# Side-chain requirements for a minibinder against a Gcp-like domain

A surface that mixes exposed aromatic rings with charged and hydroxyl groups poses a double problem: a binder must cover the nonpolar patches without stranding the polar groups beside them. The target here, a Gcp-like domain-containing protein from Candidatus Berkelbacteria, presents such a surface across its helices and an adjoining loop. All structures and outcomes below come from structure prediction, with no experimental measurement of binding.

Target sequence: MKEKSASNLNLFLNTADDKSIIRIFSDSKILAEKKIQSKSELSEKLLVEIERLLKSKKLIFFDLSSVSVFVGPGSYTGLRIGVTVANFLAWSLGIPLFSADKKGKIISGIKKFVLPKYLHKPKITKSKK

Starting minibinder, 67 residues: MKISLEEAIEILAEYAGPDAEKIRKIIEKARKANGGDDRLMKLVILLLGADYLPDEIFDYITRELFQ

In silico complex, binder last:
Amino acid sequence: MKEKSASNLNLFLNTADDKSIIRIFSDSKILAEKKIQSKSELSEKLLVEIERLLKSKKLIFFDLSSVSVFVGPGSYTGLRIGVTVANFLAWSLGIPLFSADKKGKIISGIKKFVLPKYLHKPKITKSKK
Amino acid sequence: MKISLEEAIEILAEYAGPDAEKIRKIIEKARKANGGDDRLMKLVILLLGADYLPDEIFDYITRELFQ
């Protein structure tokens, strides 16, 4: 009678490395995964590739329950694109956003938005007494 | 103090250097497609600016957009 479908769908993004990972979890199990090249035109490709991955499982963006994203450290450009797309999807769909580790394990509570953790940062660790 | 959409566009164009004309064309195409909505246009600026914007400006626009 009632159809059982993937009801707790999480989209995970990790764009920190030379290959970006798009992963869809259904109830904490990997439903689908794709790796794409992060270098050229990632900003143009990422949303299209997310949509293609969803469509391959007969899903649409509105089926997502949450978004998670790895925020770094990693490549400036890759992180910025992944973080921006994650922020946008959570905001536009009205769904929870989380930060996650490199493999997609959620490590935060719900975030309003996230920022990249860049590879280098000024260490203001001045040991002055 | 907030950066207007037009200020963000000019900042991106300045940092884009020789790519500025290409970027302006993409911005105009996006403006036509989304009706000029300021929030969507700032999203476009973040995506186009991922290679160009200084950290402080990128993070500021992100905070402003998503608060």
């Amino acid at each position: 009678m009632k159809e059982k479908s993937a009801s707790n769908l999480n989209l995970f993004l990790n764009t920190a490395d030379d290959k970006s990972i798009i992963r869809i979890f259904s109830d904490s199990k990997i439903l689908a995964e794709k790796k794409i090249q992060s270098k050229s035109e990632l900003s143009e490709k990422l949303l299209v590739e997310i949509e293609r991955l969803l469509k391959s499982k007969k899903l649409i963006f509105f089926d997502l329950s949450s978004v998670s994203v790895f925020v770094g450290p990693g490549s400036y450009t890759g992180l910025r694109i992944g973080v921006t797309v994650a922020n946008f999807l959570a905001w536009s769909l009205g769904i929870p956003l989380f930060s996650a580790d490199k493999k997609g394990k959620i490590i935060s509570g719900i975030k309003k938005f996230v920022l990249p953790k860049y590879l280098h940062k000024p260490k203001i660790t001045k040991s002055k007494k | 103090m907030k950066i207007s959409l037009e200020e963000a566009i000019e900042i991106l164009a300045e940092y884009a250097g020789p790519d500025a004309e290409k970027i302006r064309k993409i911005i105009e195409k996006a403006r036509k497609a989304n009706g000029g909505d300021d929030r969507l246009m700032k999203l476009v600026i973040l995506l186009l600016g991922a290679d160009y914007l200084p950290d402080e400006i990128f993070d500021y626009i992100t905070r402003e957009l998503f608060q």

Initially, the binder's helix 3 lies against the target's Ser43, Arg80, Ile81, Thr84, Phe88 and Trp91. Helix 4 follows the target loop from Phe113 to Tyr118 and places binder Phe66 among the target's aromatic rings. Each candidate is compared with the parent, the best design up to that point.

## Helices 3 and 4 and their connecting loop

For the first candidate, L46V with F58W and R63Q, the predicted verdict is a loss. Binder Val46 still meets target Thr84, and binder Trp58 occupies the old phenylalanine's place against target Arg80 and Pro116. Binder Gln63 keeps target Phe113 and adds Leu115. Since no partner is lost, the contacts do not explain the decline.

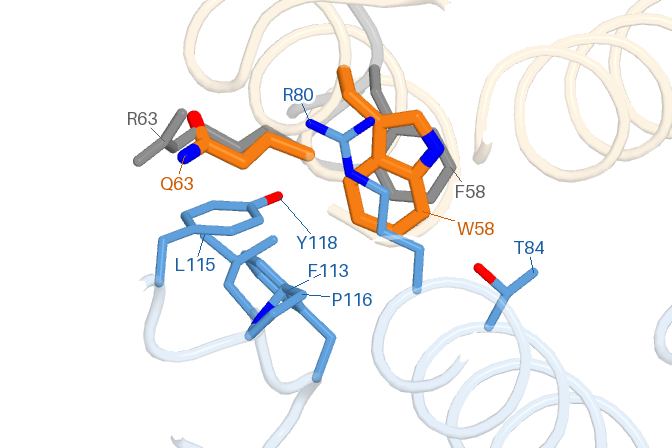
F58W and R63Q near target Arg80, Phe113, Leu115 and Pro116, with old side chains gray, new ones orange and target residues blue. Only one of the repeated predictions is pictured each time, with dashes for its possible hydrogen bonds; the discussion ignores those that don't recur across predictions.

Together, L47V, D51E and D55A are expected to leave the binder about as potent as the parent. Binder Val47 keeps target Ser43 but no longer reaches Thr84. Binder Glu51 gives up the hydrogen bond to target Thr77, and Ala55 forfeits the salt bridge to target Arg80 while adding contact with Pro122. New packing of helix 3 on target Val85, Phe88 and Trp91 may compensate. The starting design remains the parent.

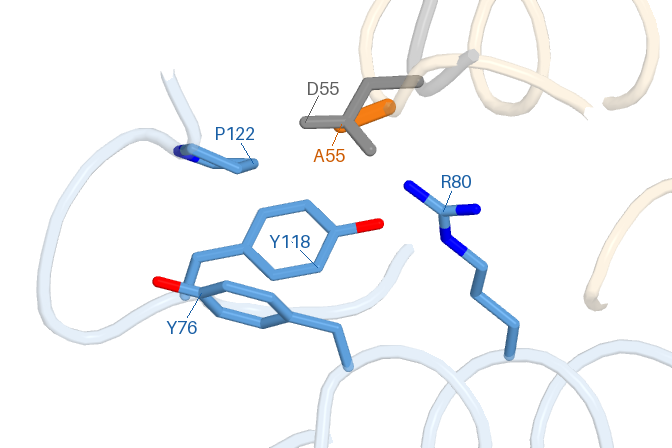
D55A beside target Tyr76, Arg80, Tyr118 and Pro122.

Under L46F, F66M and Q67L, the predicted interface becomes much weaker. In the parent, binder Leu46 rests on target Thr84, Phe66 contacts target Asn87, Phe88, Trp91 and Phe113, and Gln67 only grazes the target loop. The candidate cannot be placed reliably, so its contacts are unknown. Crowding at position 46 and removal of the ring at 66 are both plausible causes.

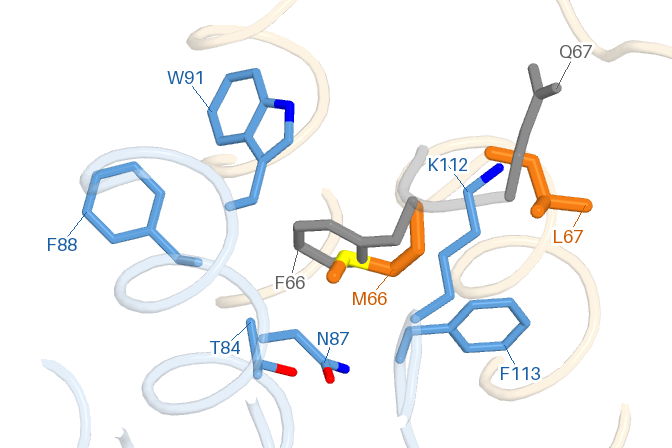
F66M and Q67L laid onto the parent's pose, near target Phe88, Trp91, Lys112 and Phe113.

The computed outcome of F58R with F66M is a large loss of binding. Again, no dependable arrangement of the complex emerges. Binder Arg58 would bring a positive charge beside target Arg80, where phenylalanine offers a neutral face. Methionine at 66 remains hydrophobic but lacks a flat ring to set against the target's aromatics.

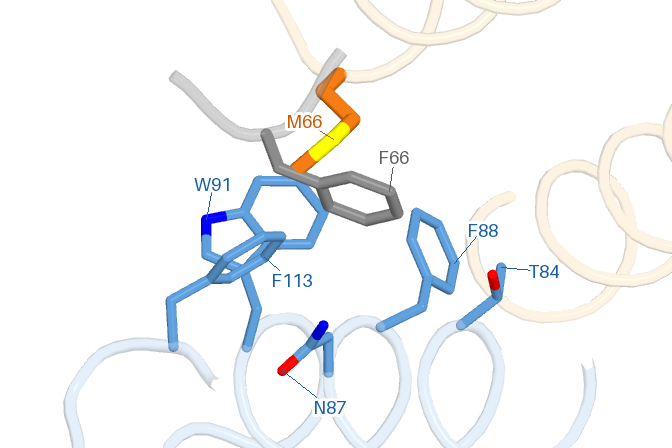
F66M beside target Asn87, Phe88, Trp91 and Phe113.

For F58Q, D59L and F66E, the predicted verdict is a heavy loss. Both binder phenylalanines become polar, and Leu59 cannot make the hydrogen bond that Asp59 forms with target Tyr118. A carboxylate among aromatic rings is probably costly to desolvate, although the uncertain binding geometry prevents any division of blame.

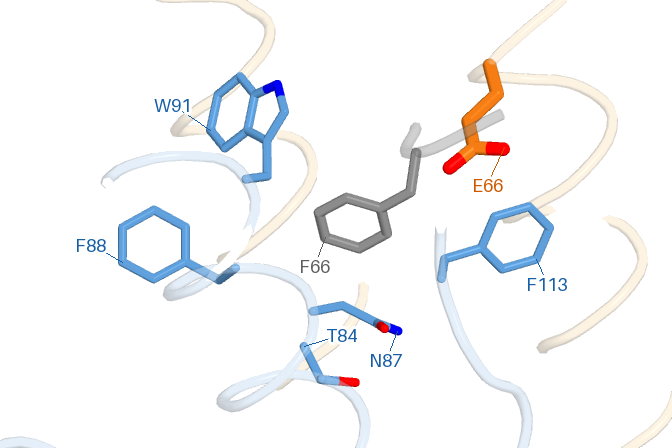
F66E laid onto the parent's pose, among target Asn87, Phe88, Trp91 and Phe113.

## The surface around target Phe88 and Trp91, and the binder's periphery

L43M, L65F and Q67N are predicted to render the binder far more potent than the parent. Binder Leu43 contacts only target Phe88, whereas Met43 also reaches target Leu47, Thr84 and Val85, suggesting that a flexible, unbranched chain suits this largely nonpolar patch. Binder Phe65 just brushes target Trp91, and Asn67 settles on target Phe113 as Phe66 leaves it. Binder Leu40 and Lys42 also gain contact with target Phe88 and Trp91, respectively. Methionine offers the clearest explanation, but its contribution is not isolated. All three mutations pass into the new parent.

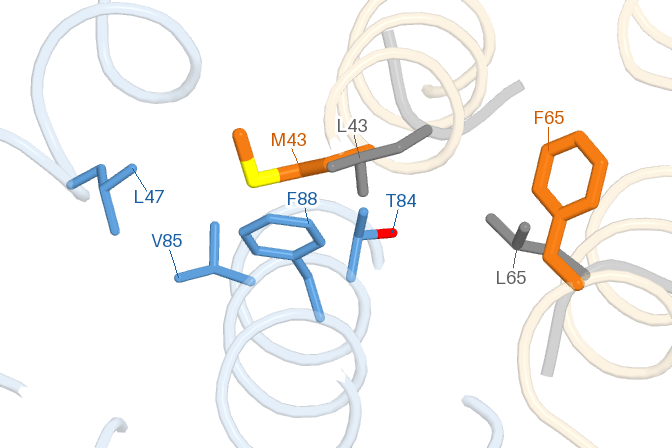
L43M and L65F, shown with target Leu47, Thr84, Val85 and Phe88.

Under I26K and K42R, the modelled interface becomes stronger. Binder Lys26, in helix 2, comes marginally into contact with target Glu44, which the isoleucine does not steadily touch, and may add electrostatic attraction. Binder Arg42 lies on target Trp91 as the lysine does, but its planar guanidinium group may suit the indole better. Binder Asp55 also gains a hydrogen bond to target Tyr76. Either mutation could be responsible, and both are carried forward.

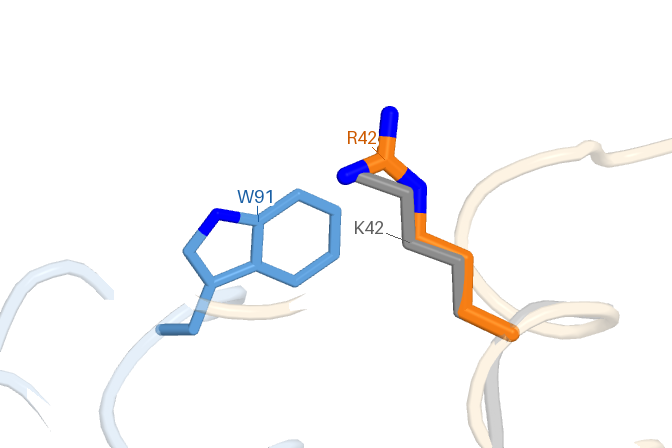
K42R against target Trp91.

The predicted outcome of E14K and K32I is no real change in binding. These binder positions, in helices 1 and 2, have no consistent contact with the target before or after mutation, which probably explains why such large changes in charge and polarity matter so little. Neither is retained.

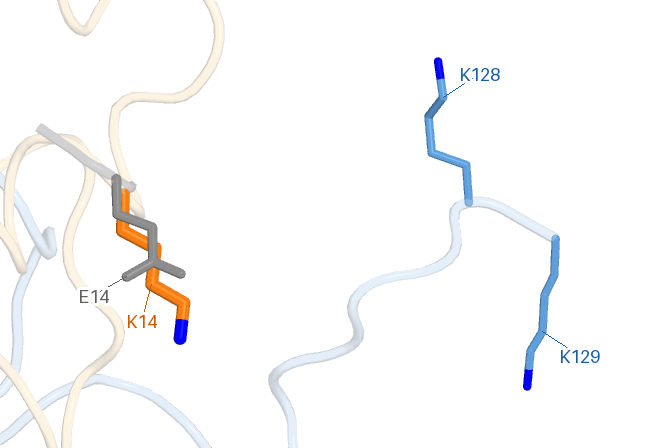
E14K, shown with target Lys128 and Lys129.

## From the central target helix to the Phe113–Tyr118 loop

For L47I, T62Y and F66Y, the computed verdict is a large loss. The parent's Leu47 fits against target Ser43, Ile81, Thr84 and Val85, its Thr62 against target Leu115, and its Phe66 against target Asn87, Phe88 and Trp91. The candidate has no trustworthy docked position. Tyrosine may be too bulky at 62 or bury an unpaired hydroxyl at 66, and isoleucine's different branching may also contribute.

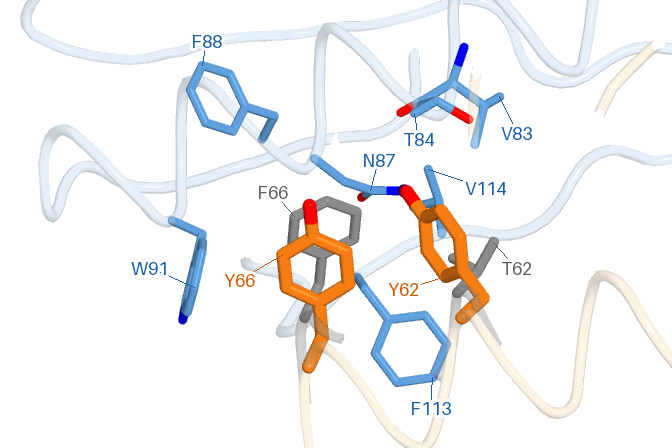
T62Y and F66Y near target Thr84, Asn87, Phe88, Trp91 and Phe113.

R42K, F58W and D59V are expected to make the binder less potent than the parent. Binder Lys42 and Trp58 keep the partners of the residues they replace. Binder Val59 stays on target Leu115 but cannot hydrogen-bond to Tyr118, and binder Asp55 takes over that bond while losing the one to target Tyr76. Both candidates with Trp58 fall behind, hinting that the larger ring fits less well, though it is never tested alone.

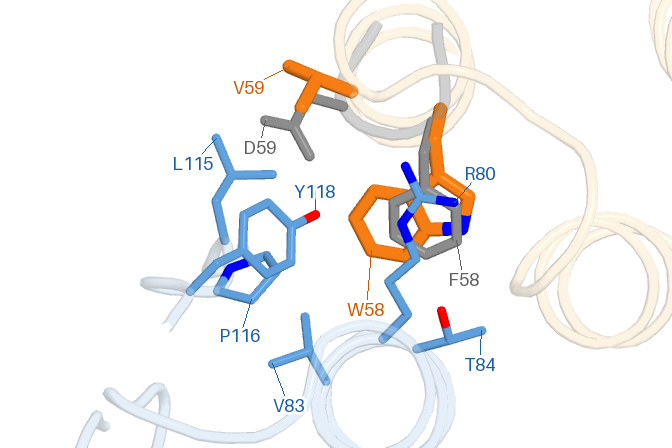
F58W and D59V beside target Arg80, Leu115, Pro116 and Tyr118.

## Target Thr77 and Arg80, and the binder's C-terminus

Under A50L, F65Y and N67V, the interface is predicted to weaken sharply. Binder Leu50 keeps the backbone hydrogen bond to target Arg80 and adds contact with Ile81, but binder Leu47 loses Ile81 and Asp51 loses target Thr77 entirely. The larger side chain may be displacing the end of helix 3. Binder Tyr65 still only brushes target Trp91, while Val67 loosens from target Phe113 and Phe66 regains it.

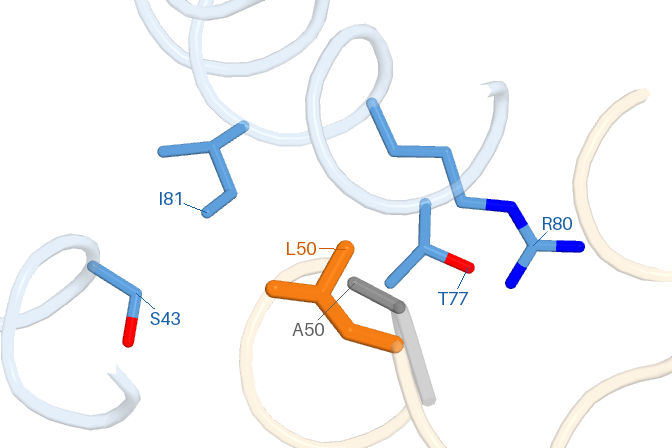
A50L beside target Ser43, Thr77, Arg80 and Ile81.

The modelled outcome of A50Q, E56N and F65I is a large loss of binding. Binder Gln50 also reaches target Ile81, and Asp51 again separates from target Thr77. The same shift with a polar and a nonpolar replacement points to size as the difficulty at 50. Binder Asn56 and Ile65 make only glancing contacts, with target Lys123 and Trp91, and Arg42 leaves Trp91. Both candidates also replace Phe65, which remains an alternative explanation.

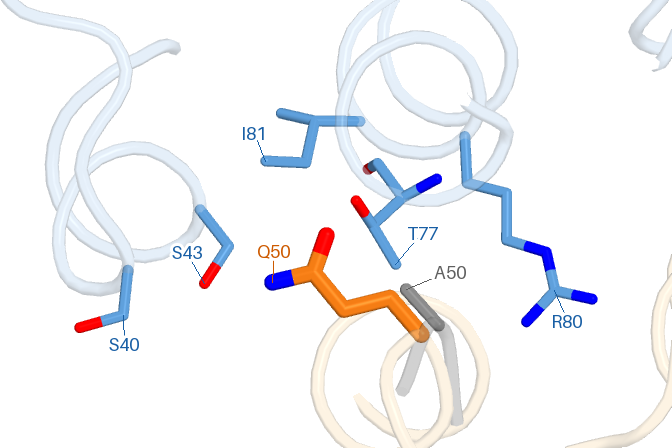
A50Q beside target Ser43, Thr77, Arg80 and Ile81.

For E56R, F65Y and F66L, the predicted verdict is a steep loss. Binder Leu66 contacts target Asn87 and Phe113 but, unlike phenylalanine, misses Phe88 and Trp91. Binder Arg42 and Asn67 also lose their partners, and neither Arg56 nor Tyr65 holds steady contact. The pattern suggests that the ring at 66, perhaps helped by Phe65, organizes this end of the interface.

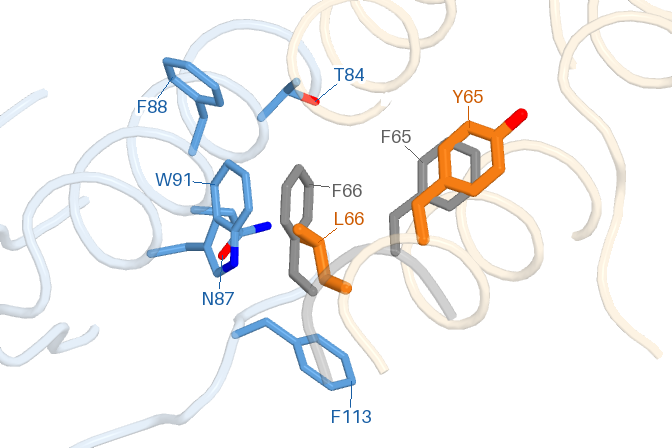
F66L and F65Y near target Asn87, Phe88, Trp91 and Phe113.

D51E, R63E and N67Q are predicted to leave potency essentially unchanged, and the parent is kept. Binder Glu63 lies on target Phe113 as arginine does, suggesting that the aliphatic stem matters more than the charge. Binder Gln67 only skims the target loop, and Asp55 loses its bond to target Tyr76. Binder Glu51 again sacrifices the hydrogen bond to target Thr77 without evident cost, so that bond alone is unlikely to explain the losses accompanying mutations at 50.

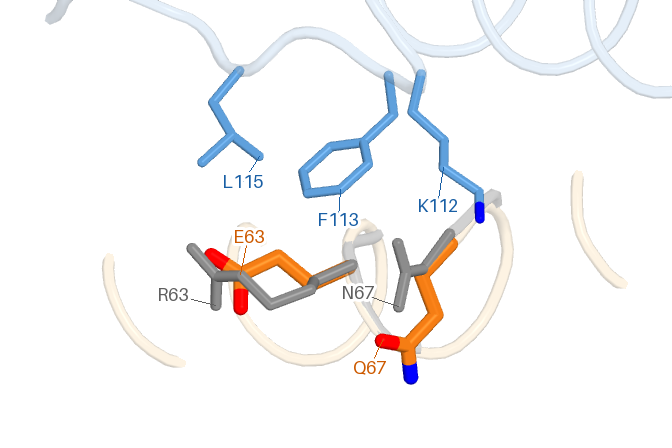
N67Q and R63E beside target Lys112, Phe113 and Leu115.

## Around target Thr84 and Tyr118

Under L46R and L47M, the computed interface becomes far weaker. The two binder leucines normally cover target Thr84 and its neighbors, and the candidate yields no credible placement. Burying an arginine here is a likely penalty, although methionine's share cannot be separated.

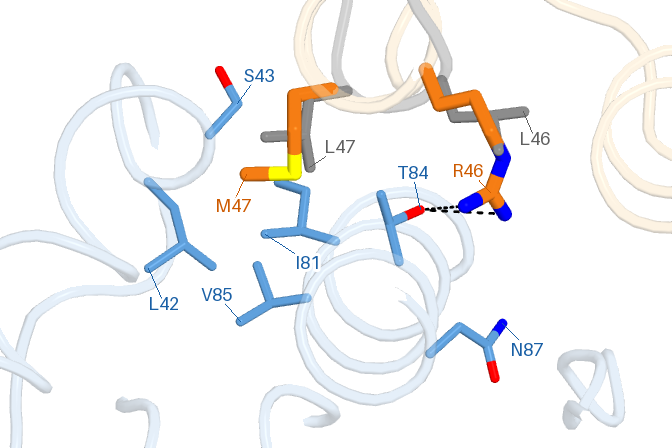
L47M and L46R near target Ser43, Ile81, Thr84 and Val85.

The predicted outcome of L46Q and D55L is a loss of binding. Binder Gln46 still touches target Thr84, but with a more polar side chain. Binder Leu55 exchanges the salt bridge to target Arg80 and hydrogen bonds to Tyr76 and His120 for nonpolar contact with Tyr76, Tyr118, Pro122 and Ile124. Because the earlier candidate with D55A is neutral, whereas every candidate altering Leu46 declines, position 46 may bear much of the cost.

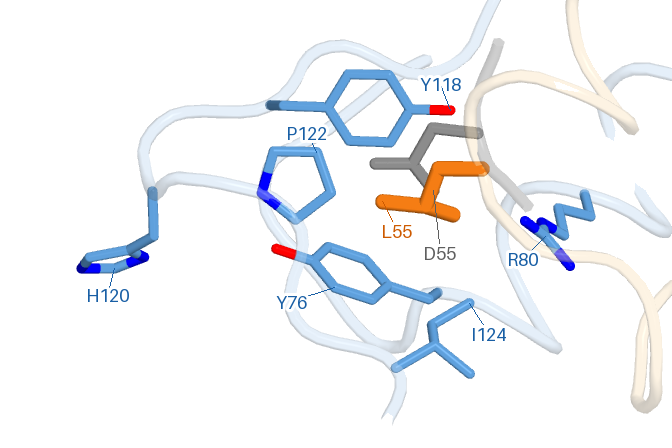
D55L among target Tyr76, Arg80, Tyr118, His120, Pro122 and Ile124.

## What the target asks of a binder

The best design overall carries I26K, K42R, L43M, L65F and Q67N. Its interface is modelled with confidence, and it is predicted to bind far better than the starting design.

Final sequence: MKISLEEAIEILAEYAGPDAEKIRKKIEKARKANGGDDRLMRMVILLLGADYLPDEIFDYITREFFN

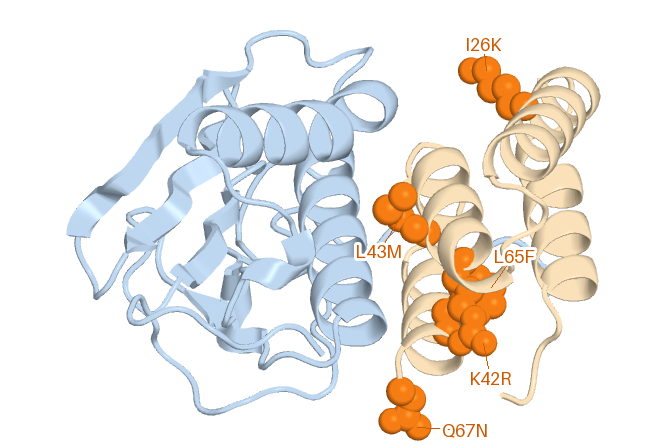
The final complex, with the target pale blue, the binder pale orange and side chains that differ from the start as orange spheres.

Because mutations arrive in groups, preferences at single positions are inferences. The predictions favor a hydrophobic face on the binder's helix 3, with methionine at 43 and leucines at 46 and 47 covering the target surface from Ile81 to Phe88. They favor a small residue, alanine, at 50, where the binder backbone bonds to target Arg80. On helix 4, they favor phenylalanine at 58 against target Arg80 and Pro116, and at 66 against Phe88 and Trp91. Phenylalanine at 65 also fares best, despite little direct contact.

Around this core, the favored binder has Arg42 on target Trp91, Lys26 near Glu44, a compact Thr62 on Leu115, and aspartates at 55 and 59 facing the polar groups of Arg80 and Tyr118. Binder positions 14, 32, 51, 63 and 67 appear more tolerant. The changes to avoid, on these predictions, are added bulk at 50, polar or charged groups at 46 and 58, and replacement of Phe66, even by other hydrophobic or aromatic residues.